# Designing a minibinder for eukaryotic translation initiation factor 4E

The target is eukaryotic translation initiation factor 4E from a viral metagenome.

Target sequence: MSSSTYINDVWSLYFHDPYDMNWDANSYKFITTISSVEDFVNIYKAFEDLWLRGMFFIMREHIMPRWEDENNINGGCLSFKVNKQDFNDKLFEIASLILGETMGKTDITSMNINGLSISPKKNYHIIRIWLKNNDRVNKNLFNLHVHPYSVVMYKPHNESI

Starting binder sequence: MRRRRRRRRAARRRREIIREMQRESREFFSQDRDREGYRRRLKRFLAILRRFLAELKAVDAAE

Computed backbone of the complex, before any changes:
Amino acid sequence: MSSSTYINDVWSLYFHDPYDMNWDANSYKFITTISSVEDFVNIYKAFEDLWLRGMFFIMREHIMPRWEDENNINGGCLSFKVNKQDFNDKLFEIASLILGETMGKTDITSMNINGLSISPKKNYHIIRIWLKNNDRVNKNLFNLHVHPYSVVMYKPHNESI
Amino acid sequence: MRRRRRRRRAARRRREIIREMQRESREFFSQDRDREGYRRRLKRFLAILRRFLAELKAVDAAE
Repeated sequence: MSSSTYINDVWSLYFHDPYDMNWDANSYKFITTISSVEDFVNIYKAFEDLWLRGMFFIMREHIMPRWEDENNINGGCLSFKVNKQDFNDKLFEIASLILGETMGKTDITSMNINGLSISPKKNYHIIRIWLKNNDRVNKNLFNLHVHPYSVVMYKPHNESI
Repeated sequence: MRRRRRRRRAARRRREIIREMQRESREFFSQDRDREGYRRRLKRFLAILRRFLAELKAVDAAE
């Protein structure tokens, strides 16, 4: 019998060294799984000085954080900038909504989310929300609250011209 | 009463582990990434994080 507050799915946390130019599958370092609110809260607190020091990916357990993954290849990312001062708070908000399956305004929209990623930059940071397919990608379908000056962009991984 | 004491011990242990992980992180990033052995140091650092995360899961499961 456990006191854990289990979430709907199991998610995998990966790290990629932002200075490593190798993007082969083995360059993504698996850290742990997230299957409960307690798991996420512990990681969030423990990594308080880490989130801005590397590329981190929280993906549904069997989805690699690569566009070539069969679950990602026909979708894309919603991306937006977050300033350094607000980053940890914004990460907690976004990740909590994704892990809780409430980032979408409907269940279908939430279930279309494969994960999120963090890309640290010098003066700001990018959060990307990875979507399974290119349907239902309008930002208004999401409980996504970003700074008014931030532009939310959607980019398919595999766009044909 | 016994449940409250157990919860306090678990909470204290969680905080202790988290503080140690934060200290290890600060120590790792205090060193120049250009120094020889960076890849080996990163591998050890990630192993330390994985070990502490496993311990946190064990503390939560025992509660």

Every structure and outcome here is computed, and none has been checked by experiment.

## The second helix

What happens when the binder takes Tyr38→Phe and Asp60→Glu together? Tyr38 hydrogen-bonds to target Asp17, while Asp60 hydrogen-bonds to target Asn42 near the like-charged Asp39. The modelled interaction gets much weaker. Glu60 keeps its bond and reaches target Glu38, but Phe38 lacks the hydroxyl that bonded to Asp17. That loss is a plausible cause, though either replacement could be responsible.

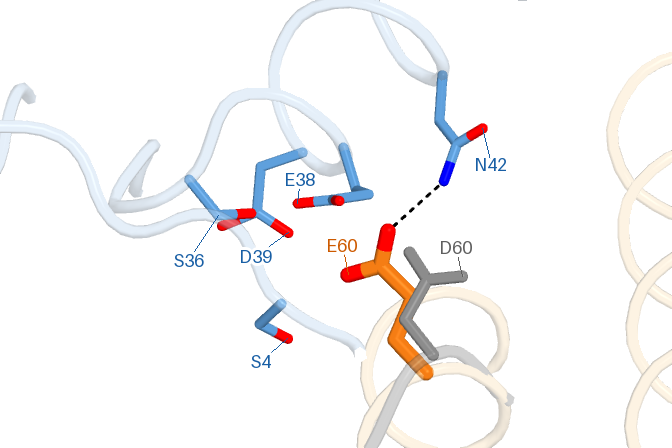
Asp60→Glu near target Glu38, Asp39 and Asn42, with the old side chain gray, the new one orange and target residues blue. Here and below, any dashes link polar atoms that lie close in one sampled model; some don't hold up in repeat predictions, and the text doesn't count them.

How about Leu53→Phe with Asp60→Lys? Binder Leu53 rests against target Thr32 and Phe47, and Asp60 sits by Asp39 and Asn42. The result is a much weaker modelled interaction. Phe53 additionally reaches target Ile31 and Ile43, and Lys60 forms a salt bridge with Asp39, but the bond to Asn42 goes, as does binder Leu46's contact with target Phe15. The larger ring may shift the helix.

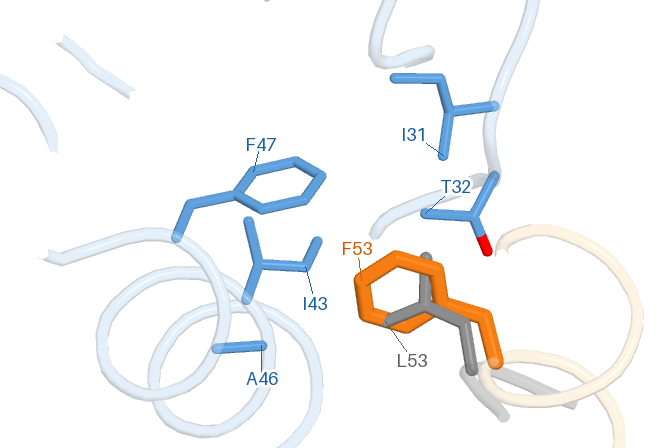
Leu53→Phe among target Ile31, Thr32, Ile43 and Phe47.

## The first helix and the connecting loop

Does Arg8→Ala matter, given that Arg8 has no steady contact with the target? The modelled interaction gets stronger, and this candidate becomes the baseline. Ala8 makes no contact either, though binder Gln22 now meets target Glu48. The effect is probably indirect: alanine favors helices and may ease repulsion in this arginine-rich stretch.

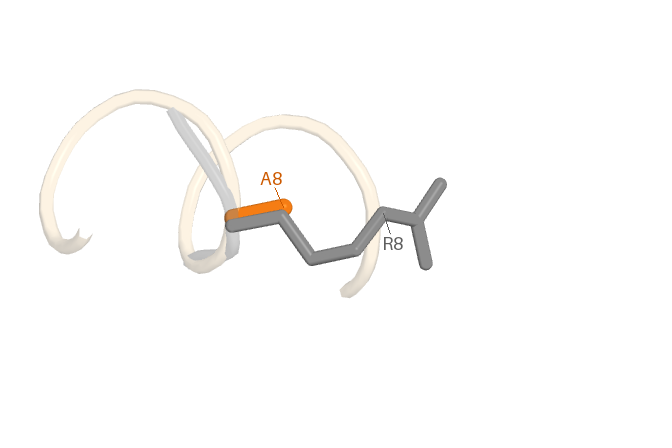
Arg8→Ala, with no target residue close enough to draw.

What does Arg33→His do in the loop, where the baseline's arginine lies against target Tyr19? It weakens the modelled interaction. The shorter histidine finds no steady partner, which may be the cost, even though binder Tyr38 picks up Tyr19.

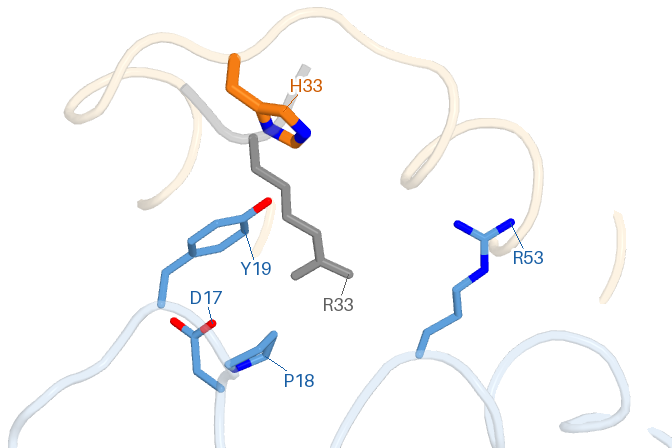
Arg33→His near target Asp17, Pro18 and Tyr19.

How does Arg26→Phe fare in place of a salt bridge to target Asp49? The modelled interaction weakens sharply. Phe26 makes no steady contact, and an oily ring is probably a poor neighbor for a carboxylate.

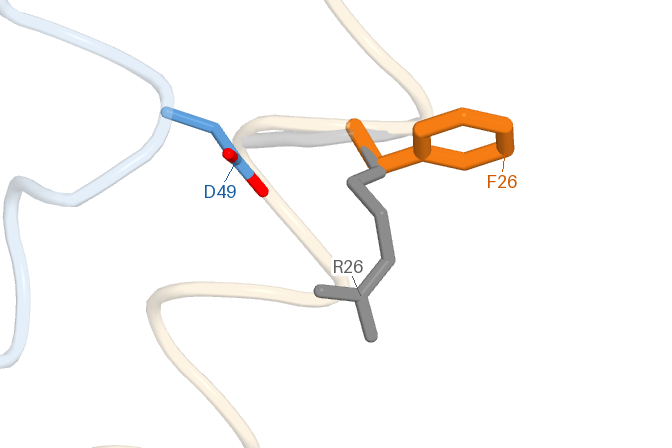
Arg26→Phe beside target Asp49.

What comes of pairing Phe29→Tyr with Leu56→Met? Phe29 touches target Leu50 and Arg53, and Leu56 touches target Asn42. The modelled interaction is much weaker. Both new residues keep the same partners, so the contacts offer little explanation.

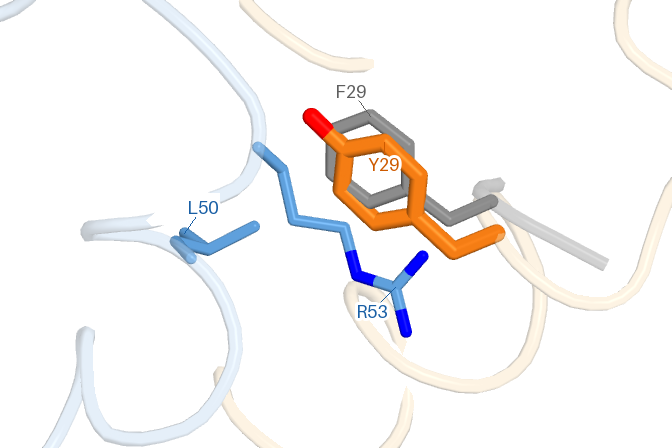
Phe29→Tyr beside target Leu50 and Arg53.

And Met21→Ile with Phe29→Leu? Met21 lies against target Ala46, and Phe29 against Leu50 and Arg53. The modelled interaction stays about the same, so the baseline stands. Ile21 adds target Phe47 and Leu29 adds target Asp49, suggesting that aliphatic side chains can cover this patch too.

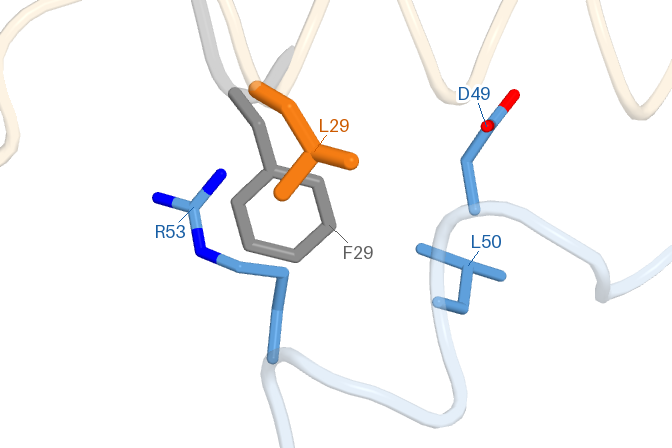
Phe29→Leu with target Asp49, Leu50 and Arg53.

Does reversing a loop charge with Arg35→Asp make a difference? Arg35 has no steady target partner. The modelled interaction hardly changes, and the replacement is not kept. Asp35 also stays clear of the target, which likely explains the tolerance.

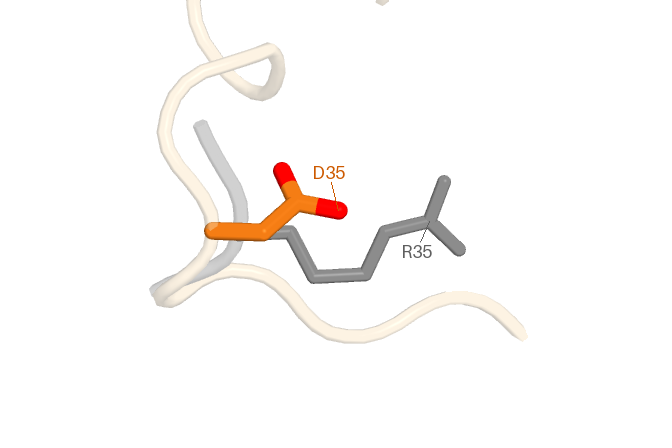
Arg35→Asp, with no target residue within drawing range.

What if Ser25→Leu comes with Arg33→Leu? Ser25 touches target Leu50, and Arg33 touches target Tyr19. Together they make the modelled interaction weaker. Leu25 still meets Leu50, but Leu33 loses Tyr19 and binder Arg26 loses its salt bridge. The loop's detachment may contribute, as it seemed to with histidine.

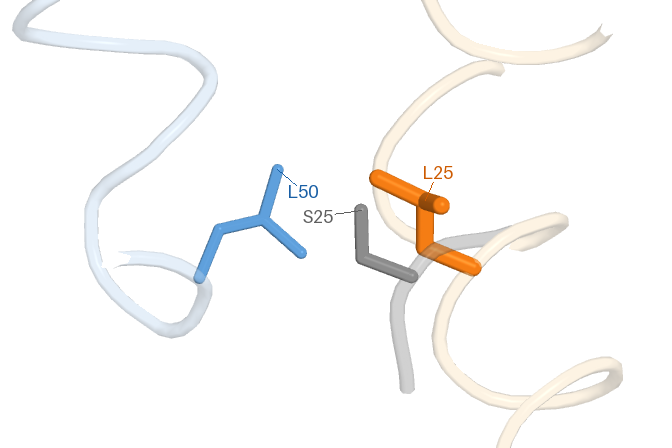
Ser25→Leu against target Leu50.

## The edges of the interface

How does Tyr38→Phe do alongside Leu56→Gln? Tyr38 bonds to target Asp17, and Leu56 leans on target Asn42. The modelled interaction gets far weaker, and the binder can no longer be placed reliably. Both candidates lacking the Tyr38 hydroxyl fare poorly, which hints at its value, although neither removes it alone.

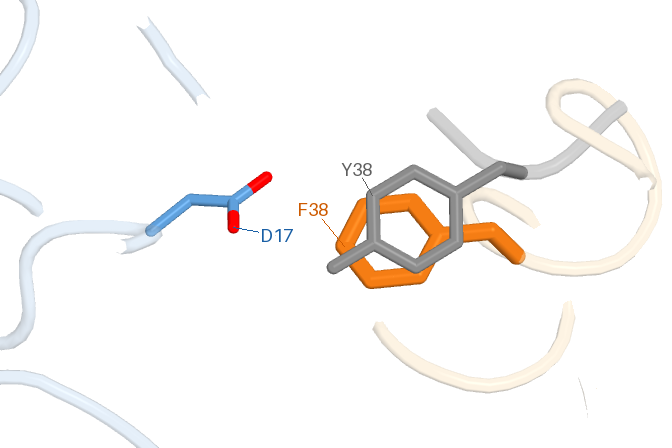
Tyr38→Phe near target Asp17, laid onto the baseline's pose.

What about Glu63→Phe at the binder's tip, which only grazes target Met1 and Ser3? A much weaker modelled interaction follows. Phe63 settles against Ser3, and binder Gln22 loses target Glu48. These small shifts do not account for so large a drop.

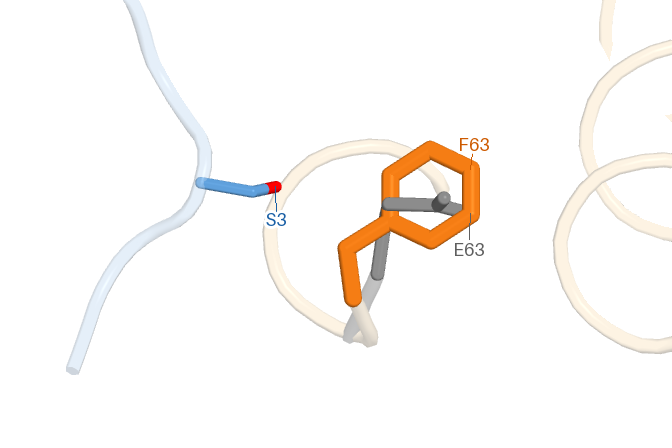
Glu63→Phe beside target Ser3.

Does side-chain branching matter in Ile18→Leu? Ile18 sits against target Lys45 and Ala46. The modelled interaction gets much weaker. Leucine keeps both partners, so the contacts reveal little, but isoleucine's particular shape may fit better.

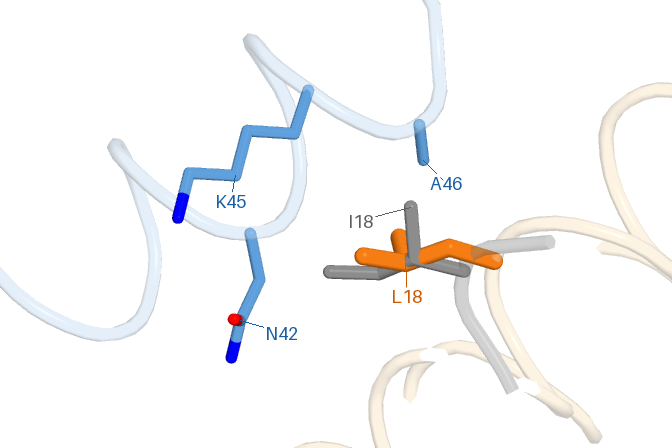
Ile18→Leu near target Asn42, Lys45 and Ala46.

## Around the target's Tyr19 and Leu50

What happens when Phe29→Leu is combined with Arg33→His? Phe29 covers target Leu50 and Arg53, while Arg33 touches target Tyr19. The modelled interaction gets stronger, and both replacements join Ala8 in the baseline. Leu29 adds target Asp49, His33 and binder Tyr38 both touch Tyr19, and binder Ile18 reaches target Asn42. Since His33 without Leu29 was unfavorable, the smaller residue at 29 may let the loop settle against the target.

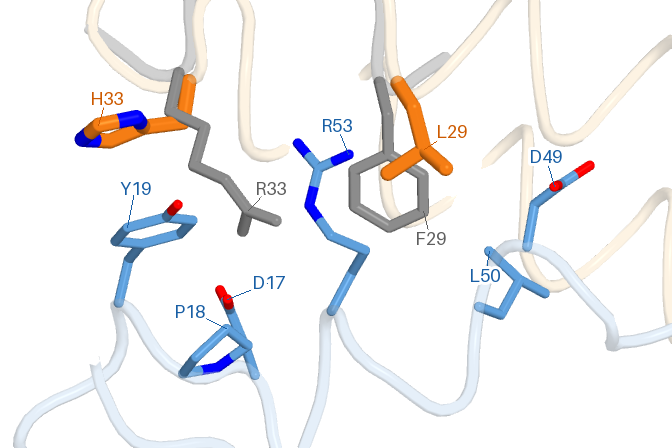
Phe29→Leu and Arg33→His near target Tyr19, Asp49, Leu50 and Arg53.

## The hydrophobic contacts and their borders

How is Leu42→His received where leucine touches target Phe15 and Asp17? The modelled interaction weakens greatly, leaving no dependable arrangement of the complex. A polar ring probably suits Phe15 less well than leucine does.

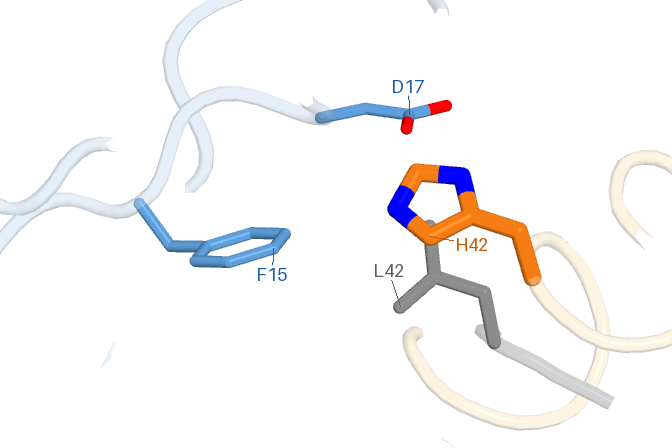
Leu42→His beside target Phe15 and Asp17.

What do Phe45→Leu and Leu53→Val do together? Binder Phe45 contacts target Leu50, and binder Leu53 contacts target Thr32 and Phe47. The modelled interaction is far weaker, and the binder's position becomes uncertain. Shrinking both side chains may leave gaps, though their separate effects are unknown.

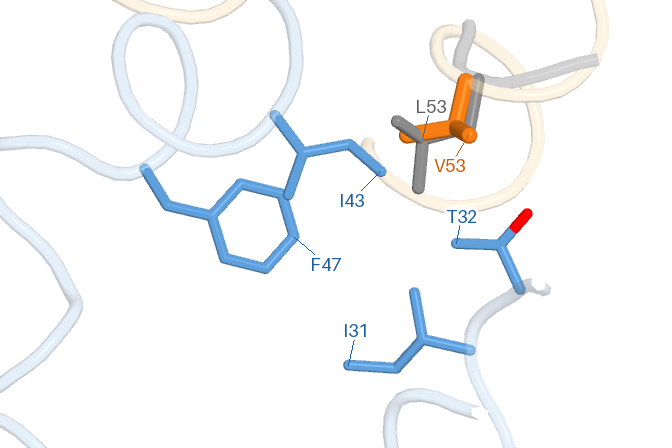
Leu53→Val among target Ile31, Thr32, Ile43 and Phe47.

How does an aromatic ring fare in Ile18→Phe? Ile18 now touches target Asn42, Lys45 and Ala46. The modelled interaction gets much weaker, with no trustworthy placement. Taken with the leucine result, this suggests the site is selective about shape.

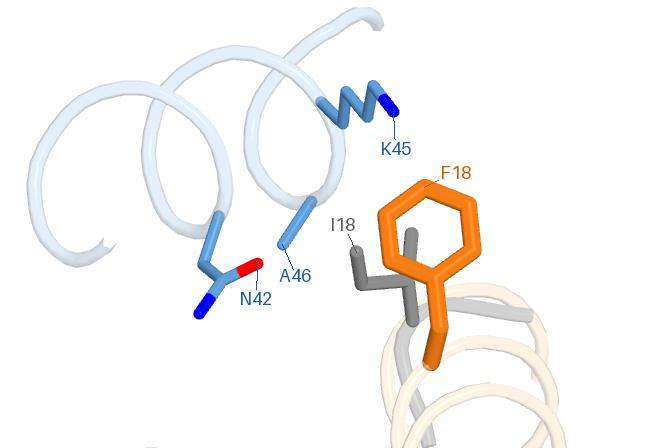
Ile18→Phe near target Asn42, Lys45 and Ala46.

What follows from Arg50→Ile with Glu63→Lys? Binder Arg50 hydrogen-bonds to the backbone of target Phe30 and touches Ile31, while Glu63 just brushes target Ser3. The modelled interaction becomes much weaker. Ile50 keeps Ile31 but cannot make that bond, Lys63 meets target Met1, and binder His33 loses Tyr19. The missing bond is one suspect, but replacing Glu63 alone was also costly.

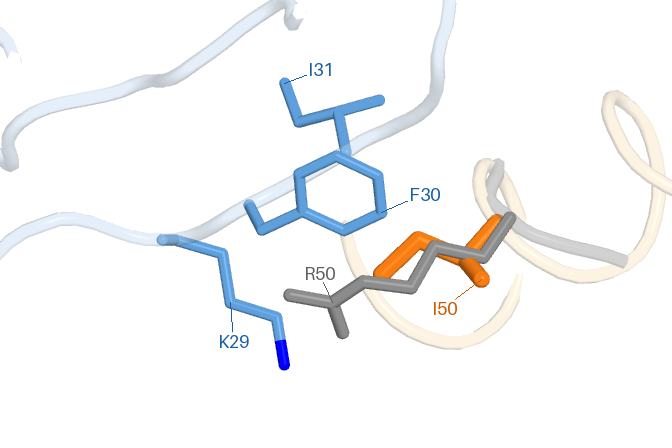
Arg50→Ile beside target Lys29, Phe30 and Ile31.

What does Leu46→Lys do where leucine lies against target Phe15 and Lys29? It makes the modelled interaction far weaker, and no reliable complex emerges. It likely puts a positive charge on a hydrophobic surface, beside another positive charge.

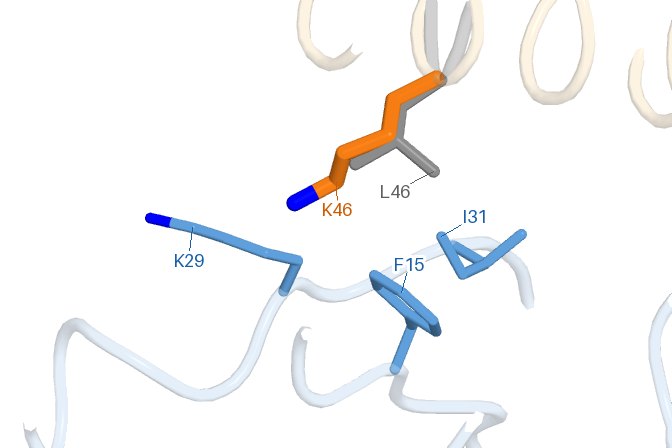
Leu46→Lys near target Phe15, Lys29 and Ile31, laid onto the baseline's pose.

How does Ser25→Val change things beside target Leu50, the serine's partner? The modelled interaction is essentially unchanged, and serine stays. Val25 adds target Asp49, while binder Leu29 loses Leu50 and binder Arg26 loses its salt bridge. Gains and losses may cancel, and that bridge alone seems unlikely to explain the earlier drop with Phe26.

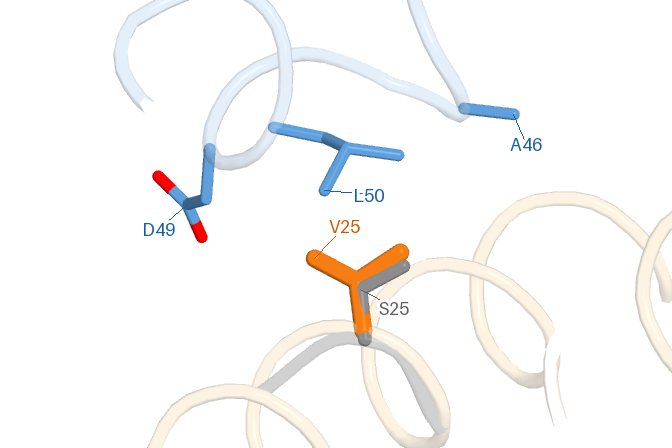
Ser25→Val near target Ala46, Asp49 and Leu50.

## What this target wants from a binder

The best design carries Arg8→Ala, Phe29→Leu and Arg33→His. Its modelled interaction is stronger than the starting binder's, and its interface is predicted with confidence.

Final binder sequence: MRRRRRRARAARRRREIIREMQRESREFLSQDHDREGYRRRLKRFLAILRRFLAELKAVDAAE

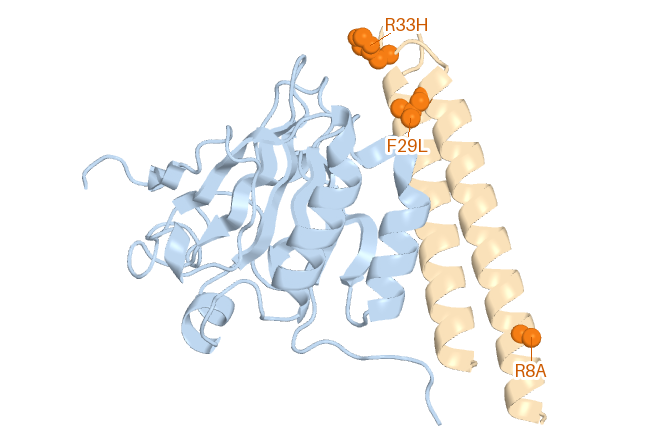
The final complex, with the target pale blue, the binder pale orange and side chains that differ from the start as orange spheres.

The predictions favor a closely fitted hydrophobic face. On the binder's second helix, Leu42 and Leu46 cover target Phe15, Phe45 meets target Leu50, and Leu49 and Leu53 meet target Phe47. On the first helix, position 18 prefers isoleucine against target Lys45 and Ala46, while 25 accepts a small serine or valine. Leu29 and His33 are favored as a pair, spanning target Leu50 and Tyr19. Away from the interface, alanine does better than arginine at position 8.

Around that face, the predictions favor keeping the polar partners: binder Arg26 near target Asp49, Tyr38 bonded to target Asp17, and Arg50 bonded to the backbone of target Phe30. The evidence for Tyr38 and Arg50 comes only from paired replacements. Binder Gln22 and Lys57 also bond to the target's backbone, but are never varied.

The predictions argue against polar or charged side chains at binder positions 42 and 46, leucine or phenylalanine at 18, and phenylalanine at 26 or 63. Candidates that resize Leu53 or replace Leu56 or Asp60 also fare poorly, though always alongside another replacement.